# Nanobody interface review: bacterial dihydrofolate reductase

The surface this nanobody covers on bacterial dihydrofolate reductase has an acidic rim, a hydrophobic recess lined with tyrosines, and a ridge of nonpolar side chains and prolines. All structures and effects here are computational: a prediction, not an assay, decides each outcome.

Target sequence: MRKVIVNIAVSLDGYIAHEDGNIDWLSMVEVPGEDYGYATFYDTIDTVVMGRKTYEKLLSFGIPYPHSQKQSYIISKTLSGSKNQSIVFFNGDVKTLVTDLKQLDGKDIFIDGGAQLVQSLLKEKLIDNIVISTIPVLLGGGIRLFNGELPFQKLQLLRTKSFDSGLVQFHYTLV

Starting nanobody: QVQLQESGGGLVQAGGSLRLSCAASGNPLALSFAGWYRQAPGKEREFVAAILLFSPIVYADSVKGRFTISRDNAKNTVYLQMNSLKPEDTAVYYCASLYYGYWGQGTQVTVSS

Computed backbone of the complex, before any changes:
């Protein structure tokens, strides 16, 4: 059964980025040989959904698209259609896209932010699991992961792990 | 005032290995999103590898399986381990601080056949 998964890092005070989208502060927990389970998680997914601004920011660095081995849906209000065999621009209701993807056979679906996409899917009760990596910093401002008027939603803790870097990771399922 | 300094280049026979280092100064977060690029004589600079925590490590197809990028945040240093080197890997290798747009001076890697 395919699951829709959020896997995201957050400051202790609830931010995912500075106001300008900068996430350089994540390097504060970088330790050689430690990926906080990212590779294992990444092997469980075959599909990535992200916003167009996130996609364009990645490409602005002059790097290859990092998810070329997965099926990607880039949420856009102005573009539609396939860019290549692995990237589709989707100009439609993201609720419908995710609902349709959950009906297909495959591995899990990774929601790669930003905060608006995550909140939108939470309101529609389309997120199955949330993995939060809490970074030991107070950012003091920026883009909040959870803002606005989210419905009450109980979570069940599946597991937690703390690391010597000060990162604490929580795995939740929505109940 | 961010400066990037590459080291570890040199001459090596085909099949050999080298490890490049890139040390940053002036900003402890300079290498939070770091990359390696290379430029052979008469060719355009090309992407080699990039690293950002909580993102897949990205390699150019031509180096995948042979090269490994890594970072040591405590030393503010990024590495490129290059194994099974081929003559076509000959180039000047550049370190980049991708969030901040800084580039190092480059280090020459020469692979003889």
């Amino acid at each position: 059964m395919r699951k829709v998964i959020v896997n995201i890092a957050v400051s202790l005070d609830g931010y995912i980025a500075h106001e300008d989208g900068n996430i350089d502060w994540l390097s504060m927990v970088e330790v050689p040989g430690e990926d906080y389970g990212y590779a294992t998680f990444y092997d469980t997914i075959d599909t990535v959904v992200m916003g167009r601004k996130t996609y364009e920011k990645l490409l602005s660095f002059g790097i290859p698209y990092p998810h070329s081995q997965k099926q990607s849906y880039i949420i856009s209000k102005t573009l539609s259609g396939s860019k290549n065999q692995s990237i589709v621009f989707f100009n439609g209701d993201v609720k419908t896209l995710v609902t349709d993807l959950k009906q297909l056979d495959g591995k899990d679906i990774f929601i790669d932010g930003g905060a608006q996409l995550v909140q939108s899917l939470l309101k529609e009760k389309l997120i199955d699991n949330i993995v939060i990596s809490t970074i030991p910093v107070l950012l003091g401002g920026g883009i909040r992961l959870f803002n606005g008027e989210l419905p009450f939603q109980k979570l069940q803790l599946l597991r937690t792990k703390s690391f010597d870097s000060g990162l604490v990771q929580f795995h939740y399922t929505l109940v | 005032q961010v400066q990037l300094q590459e080291s570890g280049g040199g001459l090596v026979q085909a099949g050999g290995s080298l490890r490049l280092s890139c040390a940053a100064s002036g900003n402890p977060l300079a290498l939070s999103f770091a990359g390696w690029y290379r430029q052979a004589p008469g060719k355009e600079r090309e992407f080699v590898a990039a690293i950002l925590l909580f993102s897949p490590i990205v390699y150019a197809d031509s180096v995948k399986g042979r090269f490994t990028i890594s970072r040591d945040n405590a030393k503010n240093t990024v590495y490129l381990q290059m194994n099974s080197l081929k003559p076509e890997d000959t180039a000047v290798y550049y370190c980049a601080s991708l969030y901040y747009g800084y580039w190092g001076q480059g280090t020459q890697v020469t692979v003889s056949s």

Numbering is sequential along each chain, not by an antibody scheme. On the rim, target D24 meets binder L29 and S32 of CDR1 and Y99 and Y100 of CDR3, while target E30 forms a salt bridge with binder framework R71. Binder F54 of CDR2 enters the recess near target A9 and Y36. The ridge, target F61 through P66, lies against binder F33, Y37, F47 and V58. Each step is made on the best design so far, the baseline, and compared with it.

## CDR2 and its neighbours on the ridge and recess

Step 1, S55M+V58L in CDR2, should come out ahead of the starting design. Binder S55 only grazes target Y38 and P66, whereas methionine rests on target I63 and P66. Binder L58 keeps valine's contacts with target P64 and P66 and also reaches I63. Fuller coverage of the nonpolar ridge is a plausible reason, though neither swap can be credited alone. Both enter the baseline.

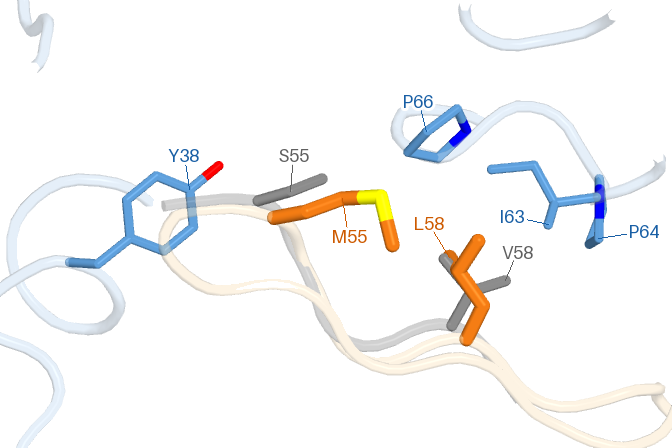
V58L and S55M, with old side chains gray, new ones orange, and target Y38, I63, P64 and P66 blue. These views use one predicted model apiece and draw its polar contacts as dashes; the text goes by what most predictions agree on, which may be fewer bonds.

Step 2, P56T+Y99F, likely makes the nanobody a looser binder than the baseline. In CDR2, P56 sits against target Y38, Y42 and H67; threonine finds no lasting partner, and the binder shifts on the target. Binder F99 keeps tyrosine's contacts with target I23, D24 and F61. That points toward the lost proline without isolating it. Neither swap is kept.

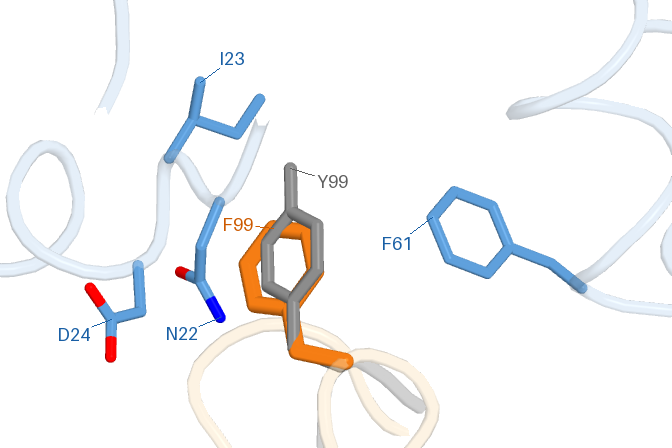
Y99F beside target N22, I23, D24 and F61.

Once S32L+L52I is introduced in step 3, predicted binding becomes much weaker. Binder L32 adds target S27 to serine's contact with D24, and binder position 52 trades a faint touch on target I23 for equally faint ones on F61 and I63. Meanwhile binder L53 and F54 lose target Y36 and Y38, respectively, suggesting that CDR2 sits less well in the recess. The baseline stands.

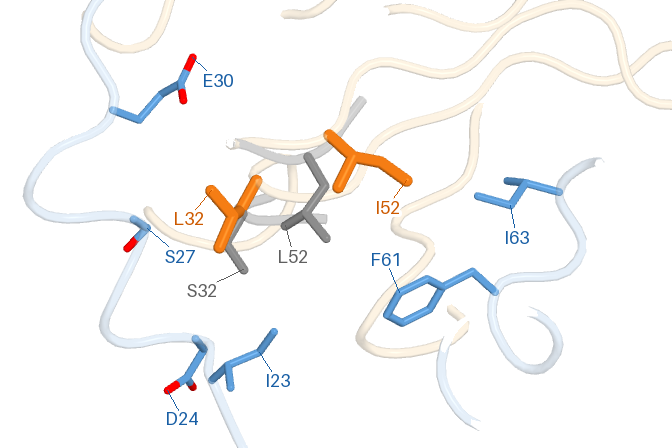
S32L and L52I with target I23, D24, S27, E30, F61 and I63.

Swapping in F33Y+F54Y at step 4 is expected to leave a far weaker binder, and the pair is dropped. Binder Y33 keeps target F61 but exchanges I63 for I23. Binder Y54 keeps target A9 and meets L26, but loses Y36 and Y38. Each swap brings a hydroxyl into nonpolar surroundings, where burial without a hydrogen-bond partner may be costly.

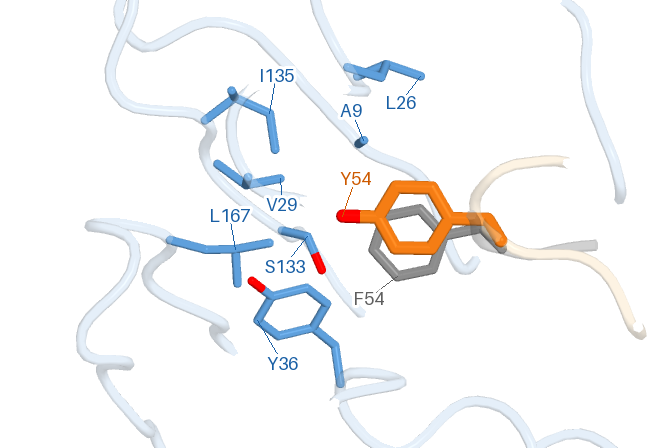
F54Y among target A9, L26, V29, Y36, S133, I135 and L167.

If L58Y is tested, as in step 5, it should fall far behind the baseline. Binder L58 spans target I63, P64 and P66, while tyrosine retains only P66. The larger side chain covers less of the ridge, probably because a flat, rigid ring cannot follow its contour. Leucine stays.

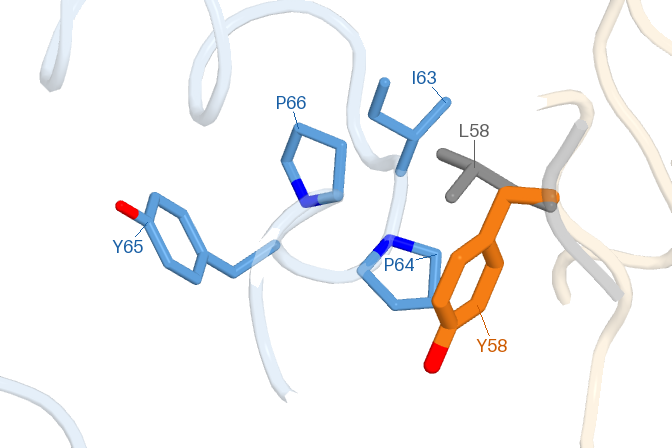
L58Y beside target I63, P64, Y65 and P66.

Step 6, P56L, likely loosens binding greatly. Leucine gives up target Y38, Y42 and H67 for P66, the binder shifts, and its framework Y37 loses a hydrogen bond to the backbone of target G62. Proline, which is retained, may both fit this aromatic patch and hold CDR2 in shape.

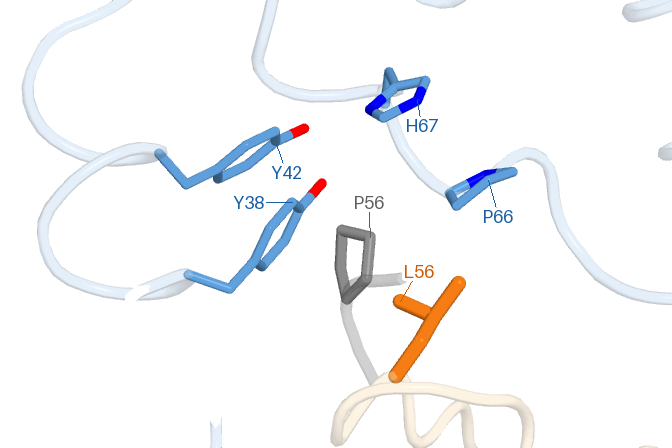
P56L with target Y38, Y42, P66 and H67.

## The acidic rim and the adjoining aromatic contacts

With Y100F in step 7, predicted binding becomes neither tighter nor weaker. Binder Y100 hydrogen-bonds to target D24; phenylalanine cannot, but still lies against that residue. The hydroxyl seems to add little, perhaps because water competes for the carboxylate. The baseline keeps tyrosine.

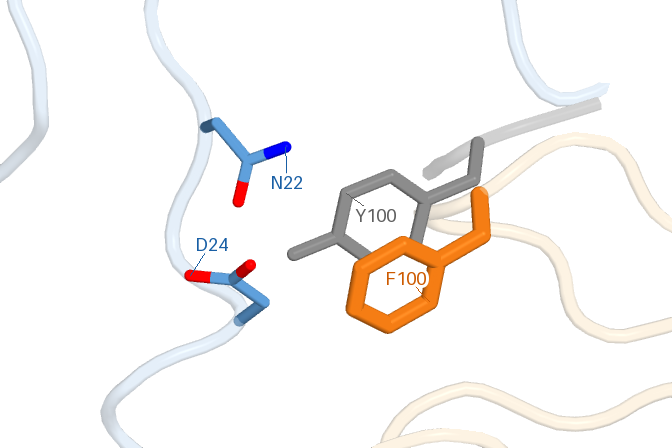
Y100F beside target N22 and D24.

Swapping in L52Q at step 8 should give a stronger binder. At this CDR2 position leucine scarcely reaches target I23, whereas glutamine settles against it. No new hydrogen bond to the target appears, so the gain may come from a longer, more flexible side chain whose tip tolerates solvent. Q52 joins the baseline.

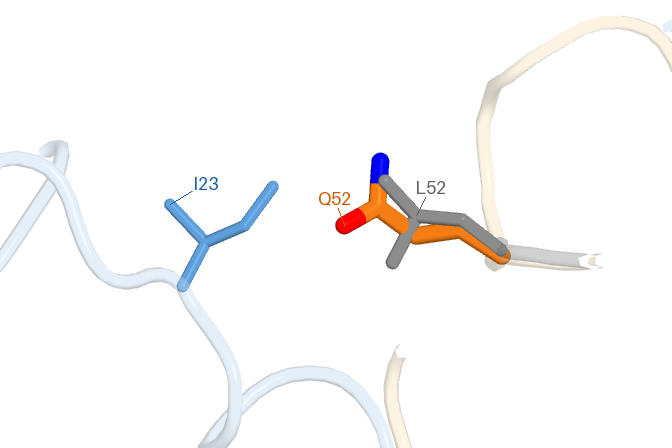
L52Q next to target I23.

Step 9, F54W+Y100R, should come out behind the baseline. Binder W54 keeps phenylalanine's contacts in the recess and adds target I135 and L167, while binder R100 replaces the hydrogen bond to target D24 with a salt bridge. These apparent gains do not explain the result. Losses elsewhere, including binder Q52 against target I23, may outweigh them. Neither swap is carried forward.

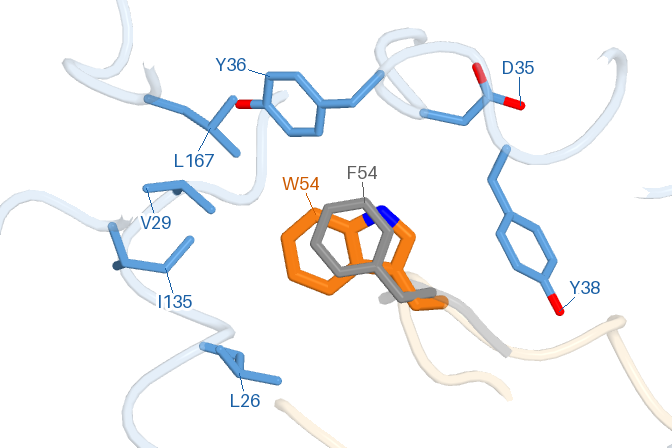
F54W among target L26, V29, D35, Y36, Y38, I135 and L167.

Step 10, P28S+F33W in CDR1, likely makes a much looser binder. Binder position 28 has no stable target contact either way, and W33 meets target F61 and I63 just as phenylalanine does, so the contacts leave the drop unexplained. Crowding by the indole and a floppier loop without proline are both possible. The baseline is unchanged.

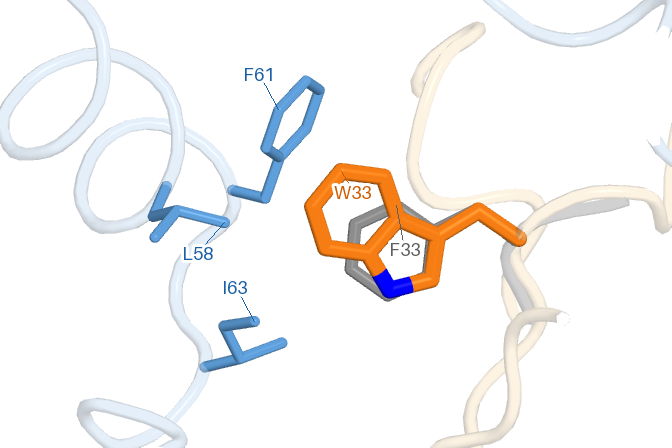
F33W with the target's L58, F61 and I63.

Once S32N+Y100W is introduced in step 11, modelled binding weakens. Binder N32 gains a hydrogen bond to the backbone of target D24 and a contact with S27. However, binder W100 loses tyrosine's hydrogen bond and only brushes target N22 and D24, and binder Y99 loses target I23 and D24. The added bulk may disturb the residues sharing this rim. Both swaps are set aside.

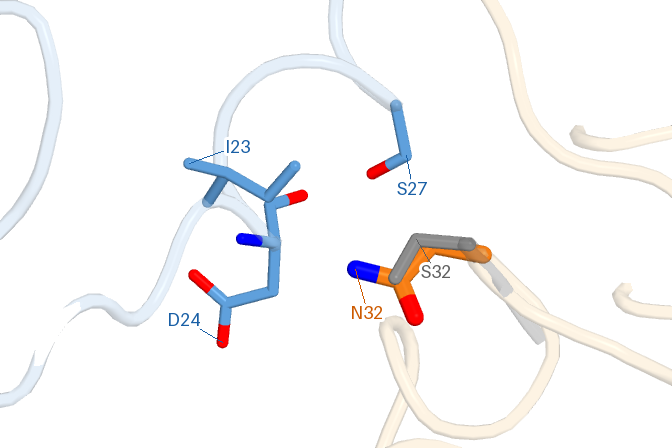
S32N beside target I23, D24 and S27.

## The CDR2 contact strip

Step 12, L58F, should land far behind the baseline. Phenylalanine touches target I63 and P66 as leucine does, but binder P56 loses target H67 and binder R71 fits less closely against target E30. Taken with L58Y, this suggests that the ring itself, with or without a hydroxyl, suits the site poorly. Binder L58 remains.

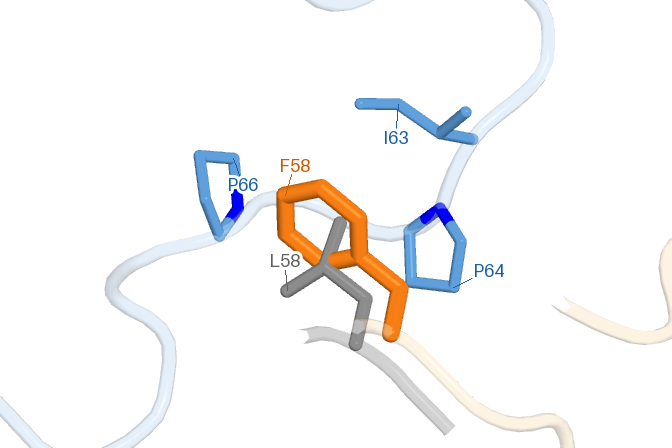
L58F beside target I63, P64 and P66.

Step 13, L53I, likely makes binding neither tighter nor looser. Both isomers touch target L26, E30 and Y36, although a backbone hydrogen bond with E30 is absent after the swap. Similar nonpolar bulk appears sufficient at this edge of the recess. The baseline keeps leucine.

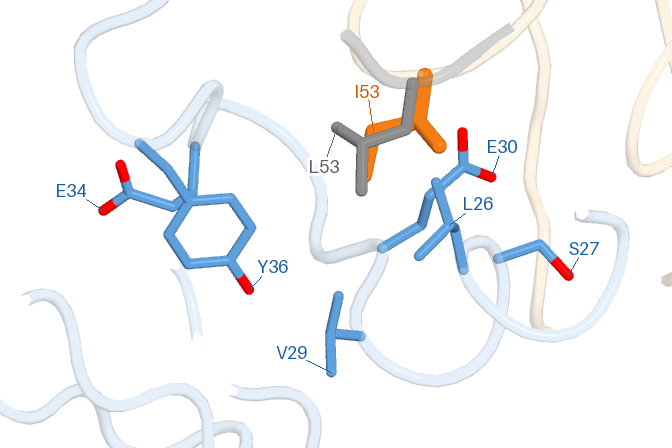
L53I among target L26, S27, V29, E30, E34 and Y36.

When P56L is introduced in step 14, now alongside binder Q52, predicted binding becomes far weaker. Proline contacts target Y38, Y42, P66 and H67, and leucine holds none of them. Neighbouring binder F54 and M55 also lose target Y38 and P66, respectively, which fits a role for proline in organising the loop. It stays in place.

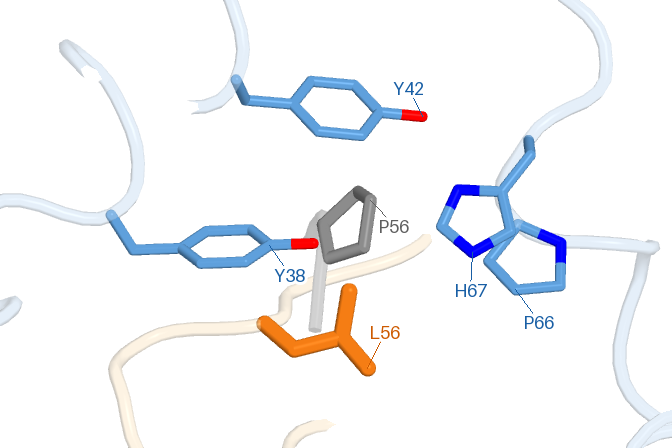
P56L near target Y38, Y42, P66 and H67.

## CDR1 and its partners between rim and ridge

Swapping in L29F+F33L at step 15 is expected to leave a stronger binder. Binder F29 keeps target D24 and extends to M28, whose thioether is a good partner for an aromatic ring. The smaller binder L33 keeps target F61 but releases I63, and binder S32 gains a hydrogen bond to the backbone of target D24. CDR1 may seat better overall, though the swaps' shares cannot be separated. Both join the baseline.

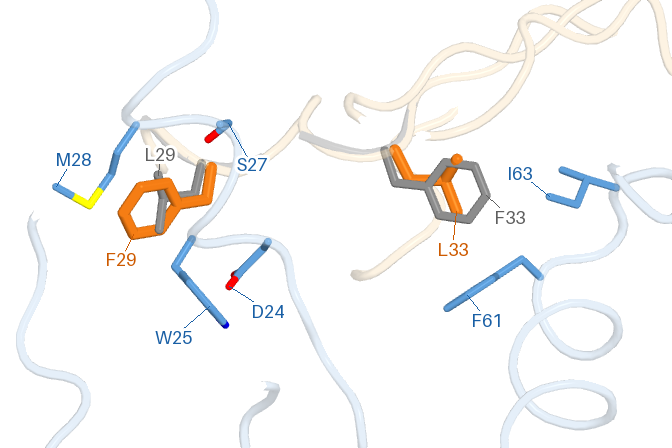
L29F and F33L with target D24, W25, S27, M28, F61 and I63.

Step 16, L33I+Y99R, should come out far behind the baseline. Binder I33 still touches target F61. Binder R99 forms a salt bridge with target D24, but abandons tyrosine's contacts with target N22, I23 and F61 and brings a positive charge near target K57. Lost surface and repulsion plausibly outweigh the new ion pair, although isoleucine may also contribute. Neither is kept.

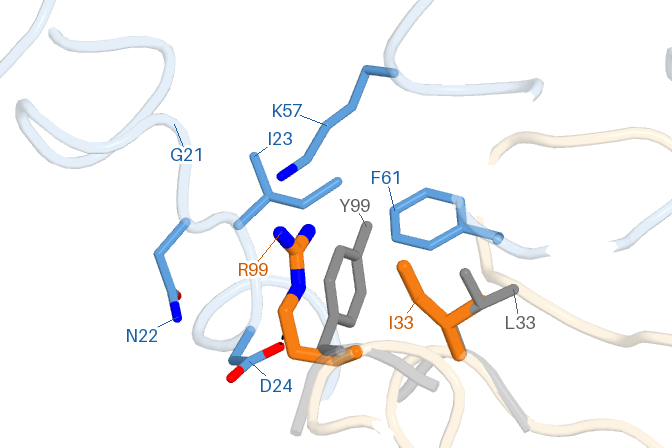
Y99R and L33I with target G21, N22, I23, D24, K57 and F61.

Step 17, S32Y, likely makes a looser binder. Tyrosine spreads over target I23, D24, L26 and S27, but serine's hydrogen bond to the D24 backbone disappears, and binder Q52 loses target I23. A small side chain seems to serve better here than broad coverage that disturbs its neighbours. Serine stays.

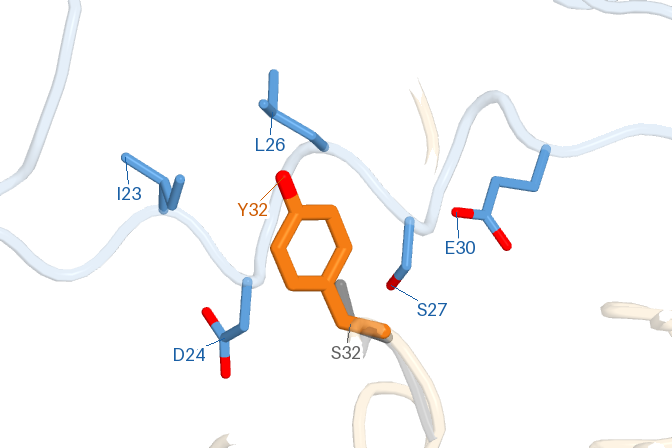
S32Y among target I23, D24, L26, S27 and E30.

Once S32L+Q52I is introduced in step 18, computed binding becomes much weaker. Binder L32 touches target I23, D24 and S27 but lacks serine's hydrogen bond, while binder I52 loses target I23 and finds no consistent replacement. Binder F54 also loses target Y38. The same two residues appear together in step 3, so their costs remain inseparable. The baseline stands.

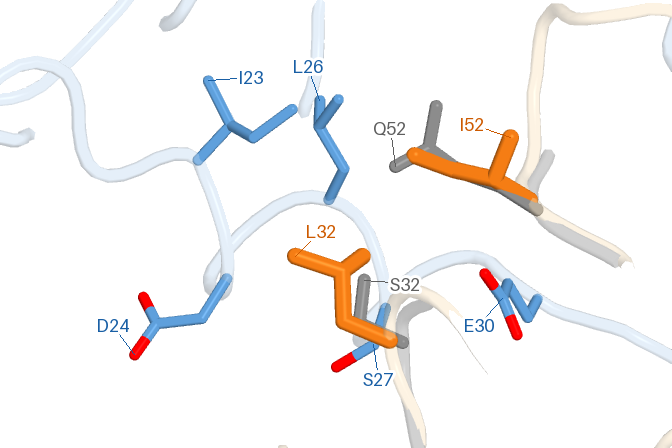
S32L and Q52I with target I23, D24, L26, S27 and E30.

## The whole interface

The best design is the baseline from step 15, carrying L29F+F33L+L52Q+S55M+V58L. It is predicted to bind far better than the start, with a confidently modelled interface.

Final nanobody: QVQLQESGGGLVQAGGSLRLSCAASGNPFALSLAGWYRQAPGKEREFVAAIQLFMPILYADSVKGRFTISRDNAKNTVYLQMNSLKPEDTAVYYCASLYYGYWGQGTQVTVSS

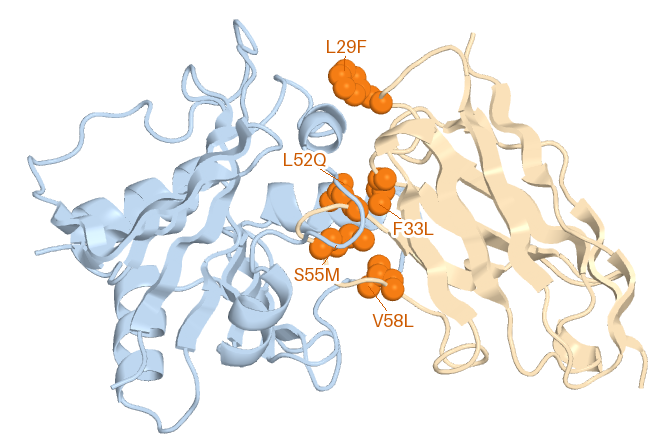
The final complex, with the target pale blue, the binder pale orange, and side chains that differ from the start as orange spheres.

On the ridge, the predictions favor flexible nonpolar side chains, binder M55 and L58, over target I63 and P66, with binder P56 against the adjacent aromatic patch. In the recess they favor binder F54, flanked by leucine or isoleucine at 53. Binder framework residues Y37, F47, R71 and N73 supply further contacts, but no step tests them.

Around the rim, the predictions favor a small binder S32 bonded to the backbone of target D24, binder Q52 against target I23, and binder Y99 reaching across to target F61. Binder F29 and L33 are supported as a pair, and binder position 100 accepts tyrosine or phenylalanine.

The clearest things to avoid in the binder are aromatic rings at 58, replacing P56, and bulk at 32. Larger rings at 33 or 54 and arginine at 99 or 100 also fare poorly, though only paired swaps test them. On this target, an added contact or salt bridge often fails to improve predicted binding when neighbouring contacts are lost with it.